A lone tryptophan sits near the end of our target's chain, at the edge of the site we are looking at. The target is ribosome maturation factor RimM from Thermotogales, and the binder is a 72-residue minibinder. Every structure and outcome here is a computed prediction, with no experiment behind it.

Here is the target: MMRRVEDLLKDKIPYGILSNTHGLNGDLKLYLFSNMPELVEKITEAVAYNESQKKFVIVKFSKVRKASDYFIVHLTGIDTISEAEKLKGFIIYLDKSFFPKSKDGEYYFFEILNAEVYDNAGEFIGIVEDIIETGNNDVIVVKKEKEEVLIPVIERYILKIDKEAKKIIVNMPEWLE

And here is the starting binder: MKLPYSSFAQLANPRVSFGDDDDFVYEPTGFKSFVDAFEKDVKNEAMREFYKEALKRIKKNQERLERFKKQQ

Computed backbone of the complex, before any changes:
């Protein structure tokens, strides 16, 4: 069962976490990892997974309403606070197909995470290990062995993002030193 | 606990380049604010481990960005 968890979560994106119960009728608080809250109302069925407990459950959303910093959700068959308590800490995963296709010149983090990065001459620079959000441009963290380089996502440095191939072509700024 | 890296990745609206602004301040507005907000709801080990991992990522990326600024 545990090795089948990785197969279950293949091609699924963590969307939010069930943090606590709400009320006495089995409702739960859902905090989103995403700034696409409109997807919550489209959820019918999702995988909920808790890494600490190594447990998963398929959940069906029957009611959703927005609160201040989170949503209050009711899951089919979870009708008491005792039942809801068992789902605290579970992360809601959605299939990649739930997300609108990104346009050219745009990307989701999951589209470029783990992408291979090459310079304009075809030399391998590394793998995208993380994306740093700034108040301006994103910065990709490209890692090769113990070395890492940060490359701002701007036209001067990013020549091409191939989301299908998970390849990024960059112009290394050697003359900026 | 070992969360998949994608559990920390923002499923943001598609992002675009904005040009030459060199002010790289880590903006955890979505993720940091989310983490701070749910801390009060931490009730089990999974929530605490998730919070600890989130803070480690935020700190690591802040340090990366500070070093990057000094190299500029």
């Amino acid at each position: 069962m545990m090795r089948r968890v990785e197969d279950l979560l293949k091609d699924k994106i963590p969307y939010g976490i069930l943090s606590n119960t709400h009320g006495l009728n089995g409702d739960l608080k859902l905090y989103l990892f995403s700034n696409m809250p409109e997807l919550v109302e489209k959820i019918t069925e999702a995988v909920a997974y808790n890494e600490s407990q190594k447990k998963f459950v398929i959940v069906k959303f029957s009611k959703v309403r927005k609160a201040s910093d989170y949503f209050i959700v009711h899951l089919t068959g979870i009708d008491t606070i005792s039942e809801a308590e068992k789902l605290k800490g579970f992360i809601i995963y959605l299939d990649k197909s739930f997300f609108p296709k990104s346009k050219d010149g745009e990307y989701y983090f999951f589209e470029i995470l783990n992408a291979e990065v090459y310079d304009n001459a075809g030399e391998f620079i590394g793998i995208v290990e993380d994306i740093i959000e700034t108040g301006n441009n994103d910065v990709i963290v490209v890692k090769k062995e113990k070395e890492e380089v940060l490359i701002p996502v701007i036209e001067r440095y990013i020549l091409k993002i191939d989301k299908e191939a998970k390849k990024i072509i960059v112009n290394m700024p050697e003359w900026l030193e | 606990m070992k969360l998949p890296y994608s559990s920390f990745a923002q499923l943001a609206n598609p992002r675009v380049s904005f040009g030459d602004d060199d002010d790289f301040v880590y903006e955890p507005t979505g993720f940091k604010s989310f983490v701070d907000a749910f801390e009060k709801d931490v009730k089990n080990e999974a929530m605490r481990e998730f919070y600890k991992e989130a803070l480690k990522r935020i700190k690591k990326n802040q340090e990366r960005l500070e070093r990057f600024k000094k190299q500029q």

In the starting model, the binder's long opening loop lies across the target, with a short backbone pairing against target Glu133 and Gly135. Its first helix meets target Tyr31 and Phe33, and its second runs past Asp130 and Ile132 toward Pro152. The tryptophan is Trp175. Mutations are always in the binder, and each variant is built on the running best.

We begin with L11P. If it goes ahead, the running best is predicted to be matched as a binder. Loop residue Leu11 rests against target Ile13, Pro14 and Phe110, whereas proline only brushes Asn35. That hydrophobic contact seems dispensable, and the starting design stays.

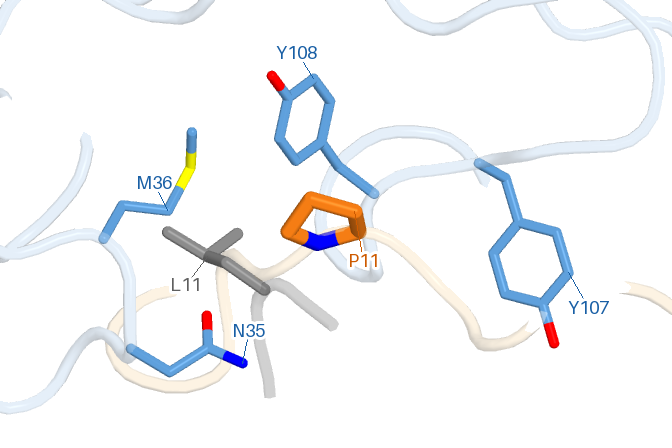
L11P near target Asn35, Met36, Tyr107 and Tyr108, with the old binder overlaid on the new pose, the old side chain gray, the new one orange and target residues blue. In every panel, a dashed line is a polar contact in that particular model; the text follows the consensus of the predictions, so the two can differ.

For the binder carrying L11V, D21A and L65M, predicted association is on par with the running best. Val11 finds no steady partner, and Ala21 gives up the aspartate's hydrogen bond to target Asn136. On the second helix, Met65 settles against target Ile132 and Val139, where leucine made only glancing contacts. Gains and losses may cancel, and we keep the starting design.

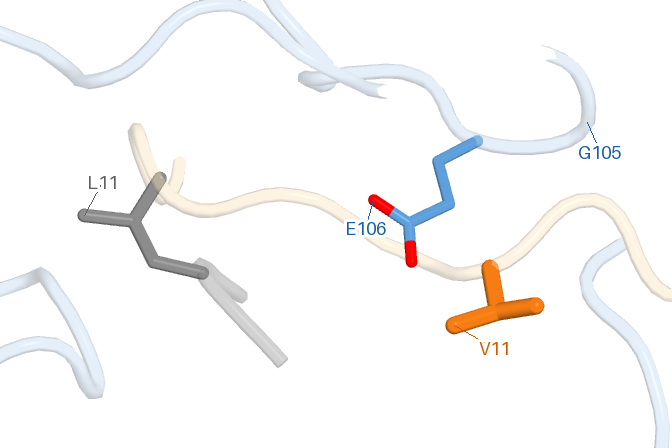
L11V beside target Gly105 and Glu106, with the old binder overlaid on the new pose.

When R15K and N44Y are modeled together, the complex is about as stable as before. In the loop, Arg15 has a salt bridge to target Asp138 and a backbone hydrogen bond to Tyr107; lysine keeps the charge but hardly reaches Asp138. Tyr44 leans on target Lys88, which may compensate. Neither mutation is kept.

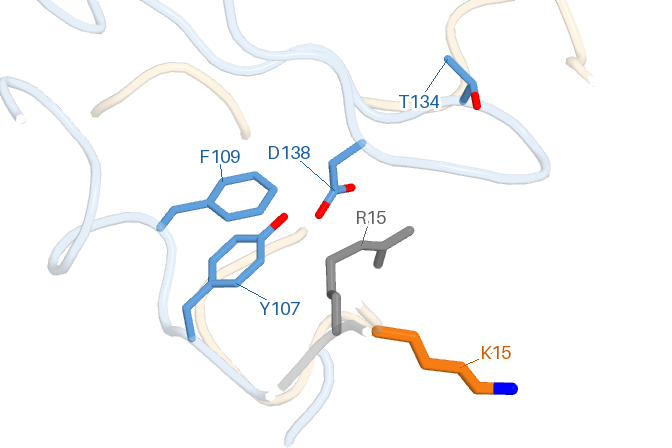
R15K with target Tyr107, Phe109, Thr134 and Asp138.

In the D41T and N61S variant, the predicted interaction is greatly weakened, and no reliable pose emerges. Asp41, between the helices, had a salt bridge to target Lys29 and a hydrogen bond to Tyr31. Asn61, on the second helix, hydrogen-bonded to target Asp130 and lay against Ile132. Removing a charge and shortening a polar side chain could each hurt, so we can't divide the blame.

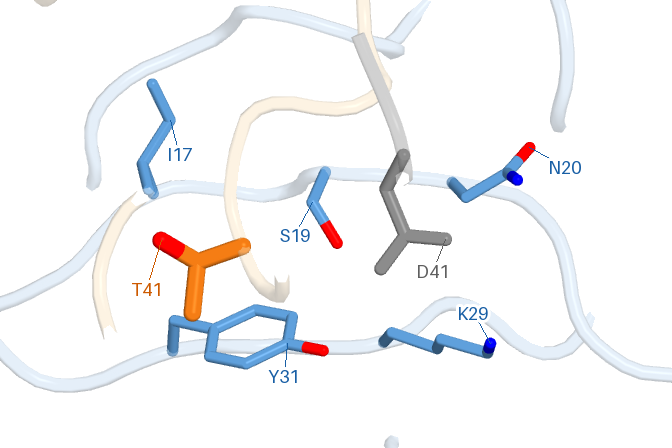
D41T overlaid on the earlier design's pose, with target Ile17, Ser19, Asn20, Lys29 and Tyr31.

Now take F8R, L11A and E27K. With these, the running best is predicted to be outperformed. Phe8 has no steady partner, while Arg8 grazes target Asn35 and Met36. Ala11 leaves the leucine's patch for the neighborhood of target Gly105, and Lys27 keeps the backbone bond to Glu133. The pose shifts, bringing binder Pro4 onto target Pro14 and Phe33, and binder Tyr5 onto Phe109. The gain may come from this reseating of the loop, though no single mutation can claim it. All three go forward.

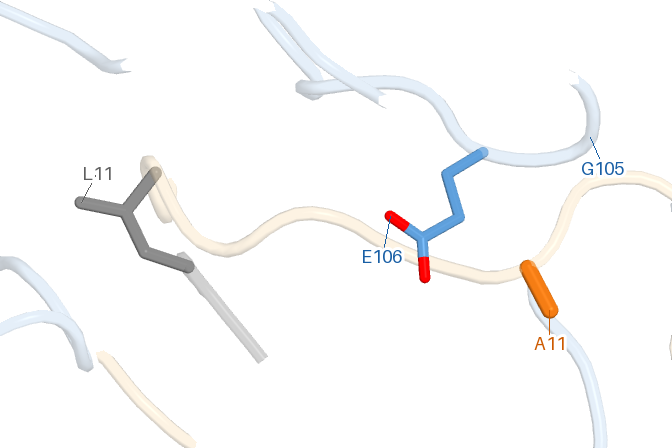
L11A near target Gly105 and Glu106, with the old binder overlaid on the new pose.

For the binder carrying M1E, S6G and F68H, predicted association is strongly disfavored relative to the running best, with no dependable pose. Met1 was hardly engaged, but Ser6 lay against target Phe109, and Phe68, late in the second helix, against Leu150, Pro152 and Trp175. Histidine is a more polar ring for that greasy patch, and glycine may loosen the loop. Either could contribute.

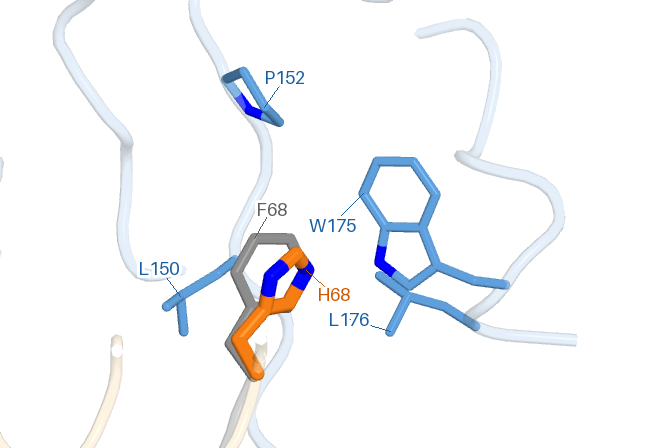
F68H with target Leu150, Pro152, Trp175 and Leu176.

When K43S is modeled, the complex is stabilized. Lys43, between the helices, holds no steady contact, while serine hydrogen-bonds to target Asn20 and Lys88. A short hydroxyl probably suits this polar spot better than a long positive side chain near another lysine. This variant becomes the running best.

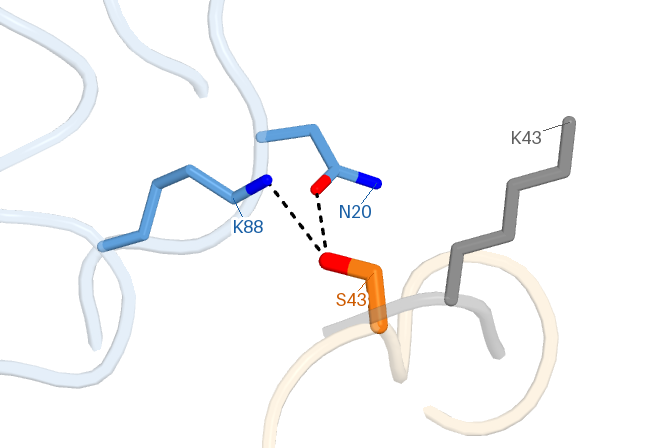
K43S with target Asn20 and Lys88.

In the F18E and D22L variant, the interaction is predicted to be much weaker. Loop residue Phe18 covers target Pro152, and glutamate finds no lasting partner. Leu22 moves onto Pro152 and Ile154 but abandons the backbone bond that Asp22 made to target Gly135. The new hydrophobic contact apparently cannot repay those losses.

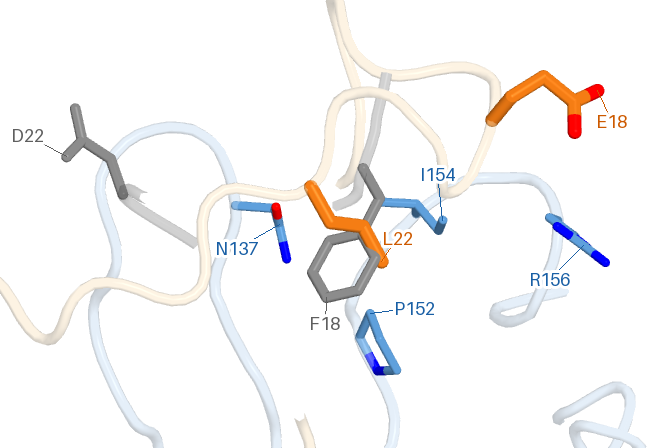
D22L and F18E with target Asn137, Pro152, Ile154 and Arg156, the old binder overlaid on the new pose.

If S7Y, P14A and F31K go ahead, the running best is predicted to remain by far the better binder. The original residues touch the target only lightly, and their replacements do no more, so direct contacts explain little. The pose shifts, however, and binder Tyr5 leaves target Phe109 and Ile131, while Arg8 leaves Met36. Perhaps the mutated positions help shape the loop.

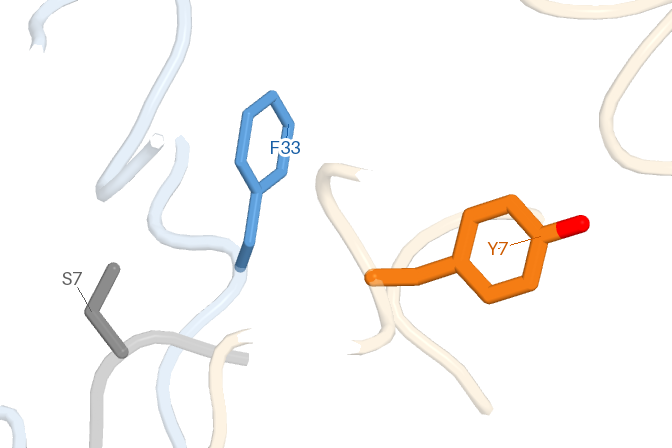
S7Y beside target Phe33, with the old binder overlaid on the new pose.

For the binder carrying R8F, A12S and F34W, computed association is disfavored relative to the running best. Restoring Phe8 forfeits the arginine's contact with target Met36, and Ser12 only skims the surface, as alanine did. On the first helix, Phe34 nestles among target Ile17, Tyr31 and Phe33, but tryptophan keeps only Phe33. Its bulk may fit poorly, though the pose shifts and all three changes could matter.

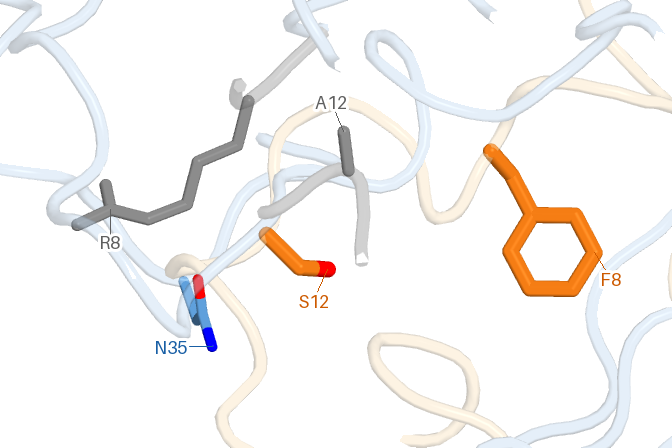
R8F and A12S near target Asn35, with the old binder overlaid on the new pose.

When N61T is modeled alone, the complex is sharply destabilized. Threonine still lies against target Ile132, but the hydrogen bond to Asp130 is gone, and binder Ser43 loses its bond to target Asn20. The asparagine amide seems to offer a reach and geometry that a short hydroxyl lacks, which would also fit the earlier variant with serine here.

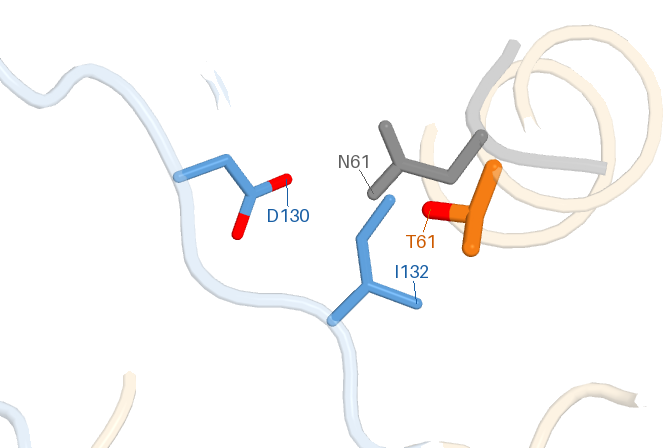
N61T with target Asp130 and Ile132.

In the K27L and F31L variant, the predicted interaction is severely weakened. Position 31 stays at the fringe, but Leu27 loses the backbone bond to target Glu133, and binder Asp22 and Asp23 let go of Gly135 and Asn136. Leucine has the same backbone groups as lysine, so the likely problem is a change in how the loop lies.

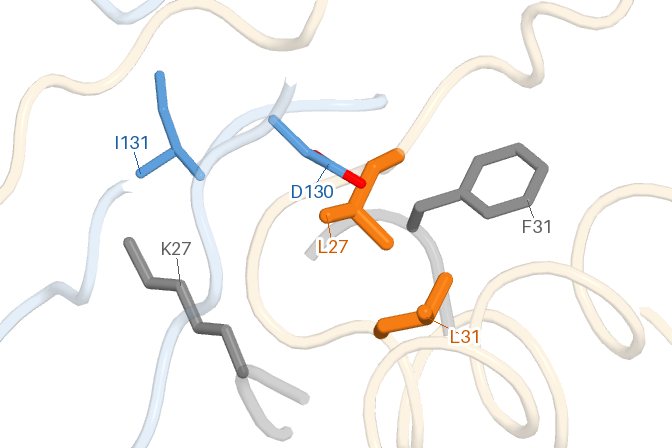
K27L and F31L near target Asp130 and Ile131, with the old binder overlaid on the new pose.

Suppose we make K27I, N61T and Q71F. The running best is predicted to stay well ahead, and the variant has no trustworthy pose. Lys27 paired with target Glu133, Asn61 bonded to Asp130, and Gln71, at the end of the second helix, just grazed Trp175 and Leu176. Since N61T is very costly alone, we learn little about the other two.

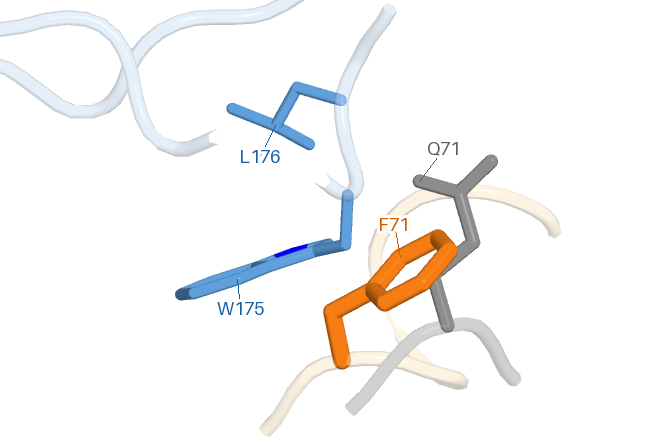
Q71F with target Trp175 and Leu176.

For the binder carrying S6D, association is predicted to be less favorable than for the running best. In this pose, serine and aspartate both only skim target Phe33 and Ser34. Farther away, binder Phe38 loses target Ile17 and Tyr31. A charge may disturb the loop's seating, but the local contacts don't settle it.

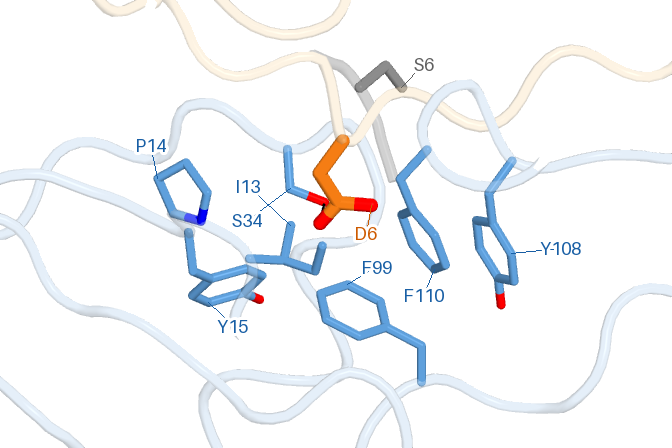
S6D with target Ile13, Pro14, Tyr15, Ser34, Phe99, Tyr108 and Phe110.

When A12I and V16I are modeled, the complex is stabilized. Ala12 only brushes the target, whereas Ile12 fits against Val153, Ile154, Glu155, Ile158 and Ile161 and makes a backbone bond to Gly105. Val16 has no steady partner, while the backbone of Ile16 bonds to target Arg156. Binder Ser6 and Ser7 also gain hydrogen bonds to target Asn35. Filling a largely hydrophobic patch is a plausible explanation, though neither mutation is tested alone. We keep both.

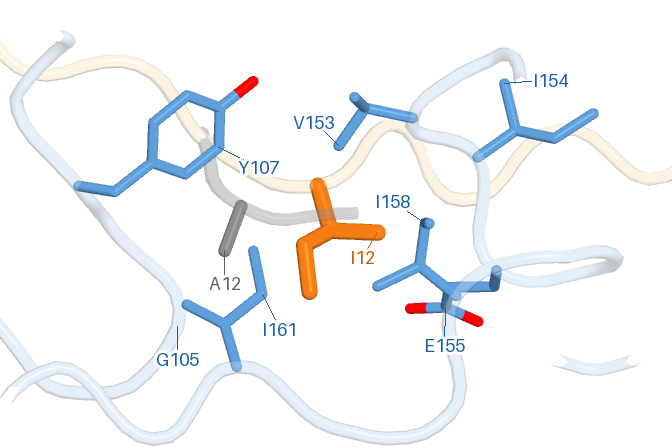
A12I with target Gly105, Tyr107, Val153, Ile154, Glu155, Ile158 and Ile161.

That gives us the best design overall, carrying F8R, L11A, A12I, V16I, E27K and K43S. It has a confidently modeled interface and is predicted to bind far better than the start.

Here is its sequence: MKLPYSSRAQAINPRISFGDDDDFVYKPTGFKSFVDAFEKDVSNEAMREFYKEALKRIKKNQERLERFKKQQ

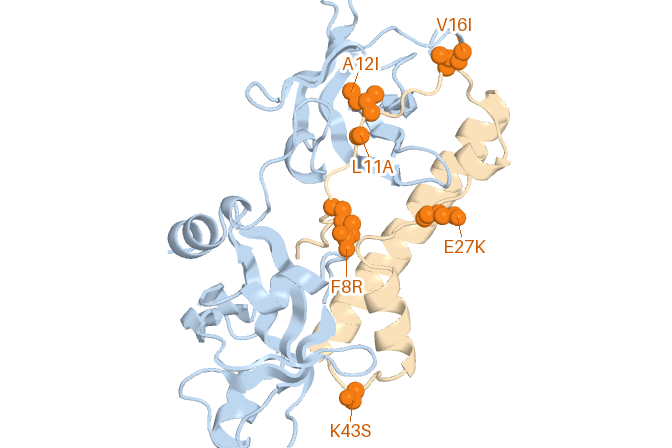
The final complex, with the target pale blue, the binder pale orange and side chains that differ from the start as orange spheres.

So what does this target want? The predictions favor a binder loop that keeps its backbone paired with target Glu133 and Gly135, and hydrophobic side chains on the greasy patches: Ile12 by target Val153 and Ile158, Tyr5 on Phe109, Phe34 on Phe33, and Phe18 and Phe68 by Pro152 and Trp175. Among the polar contacts, they favor Arg8 and Arg64 facing target carboxylates. All of that rests on modeled contacts and combined mutations. Single mutations speak more directly, favoring asparagine at binder position 61 for target Asp130, serine over lysine at 43, and serine over aspartate at 6.

The predictions argue against short hydroxyl side chains at 61 and a negative charge at 6. More tentatively, they discourage polar replacements at 18 and 68, extra bulk at 34, and aliphatic side chains at 22 and 27, where the loop needs to lie along the target's backbone.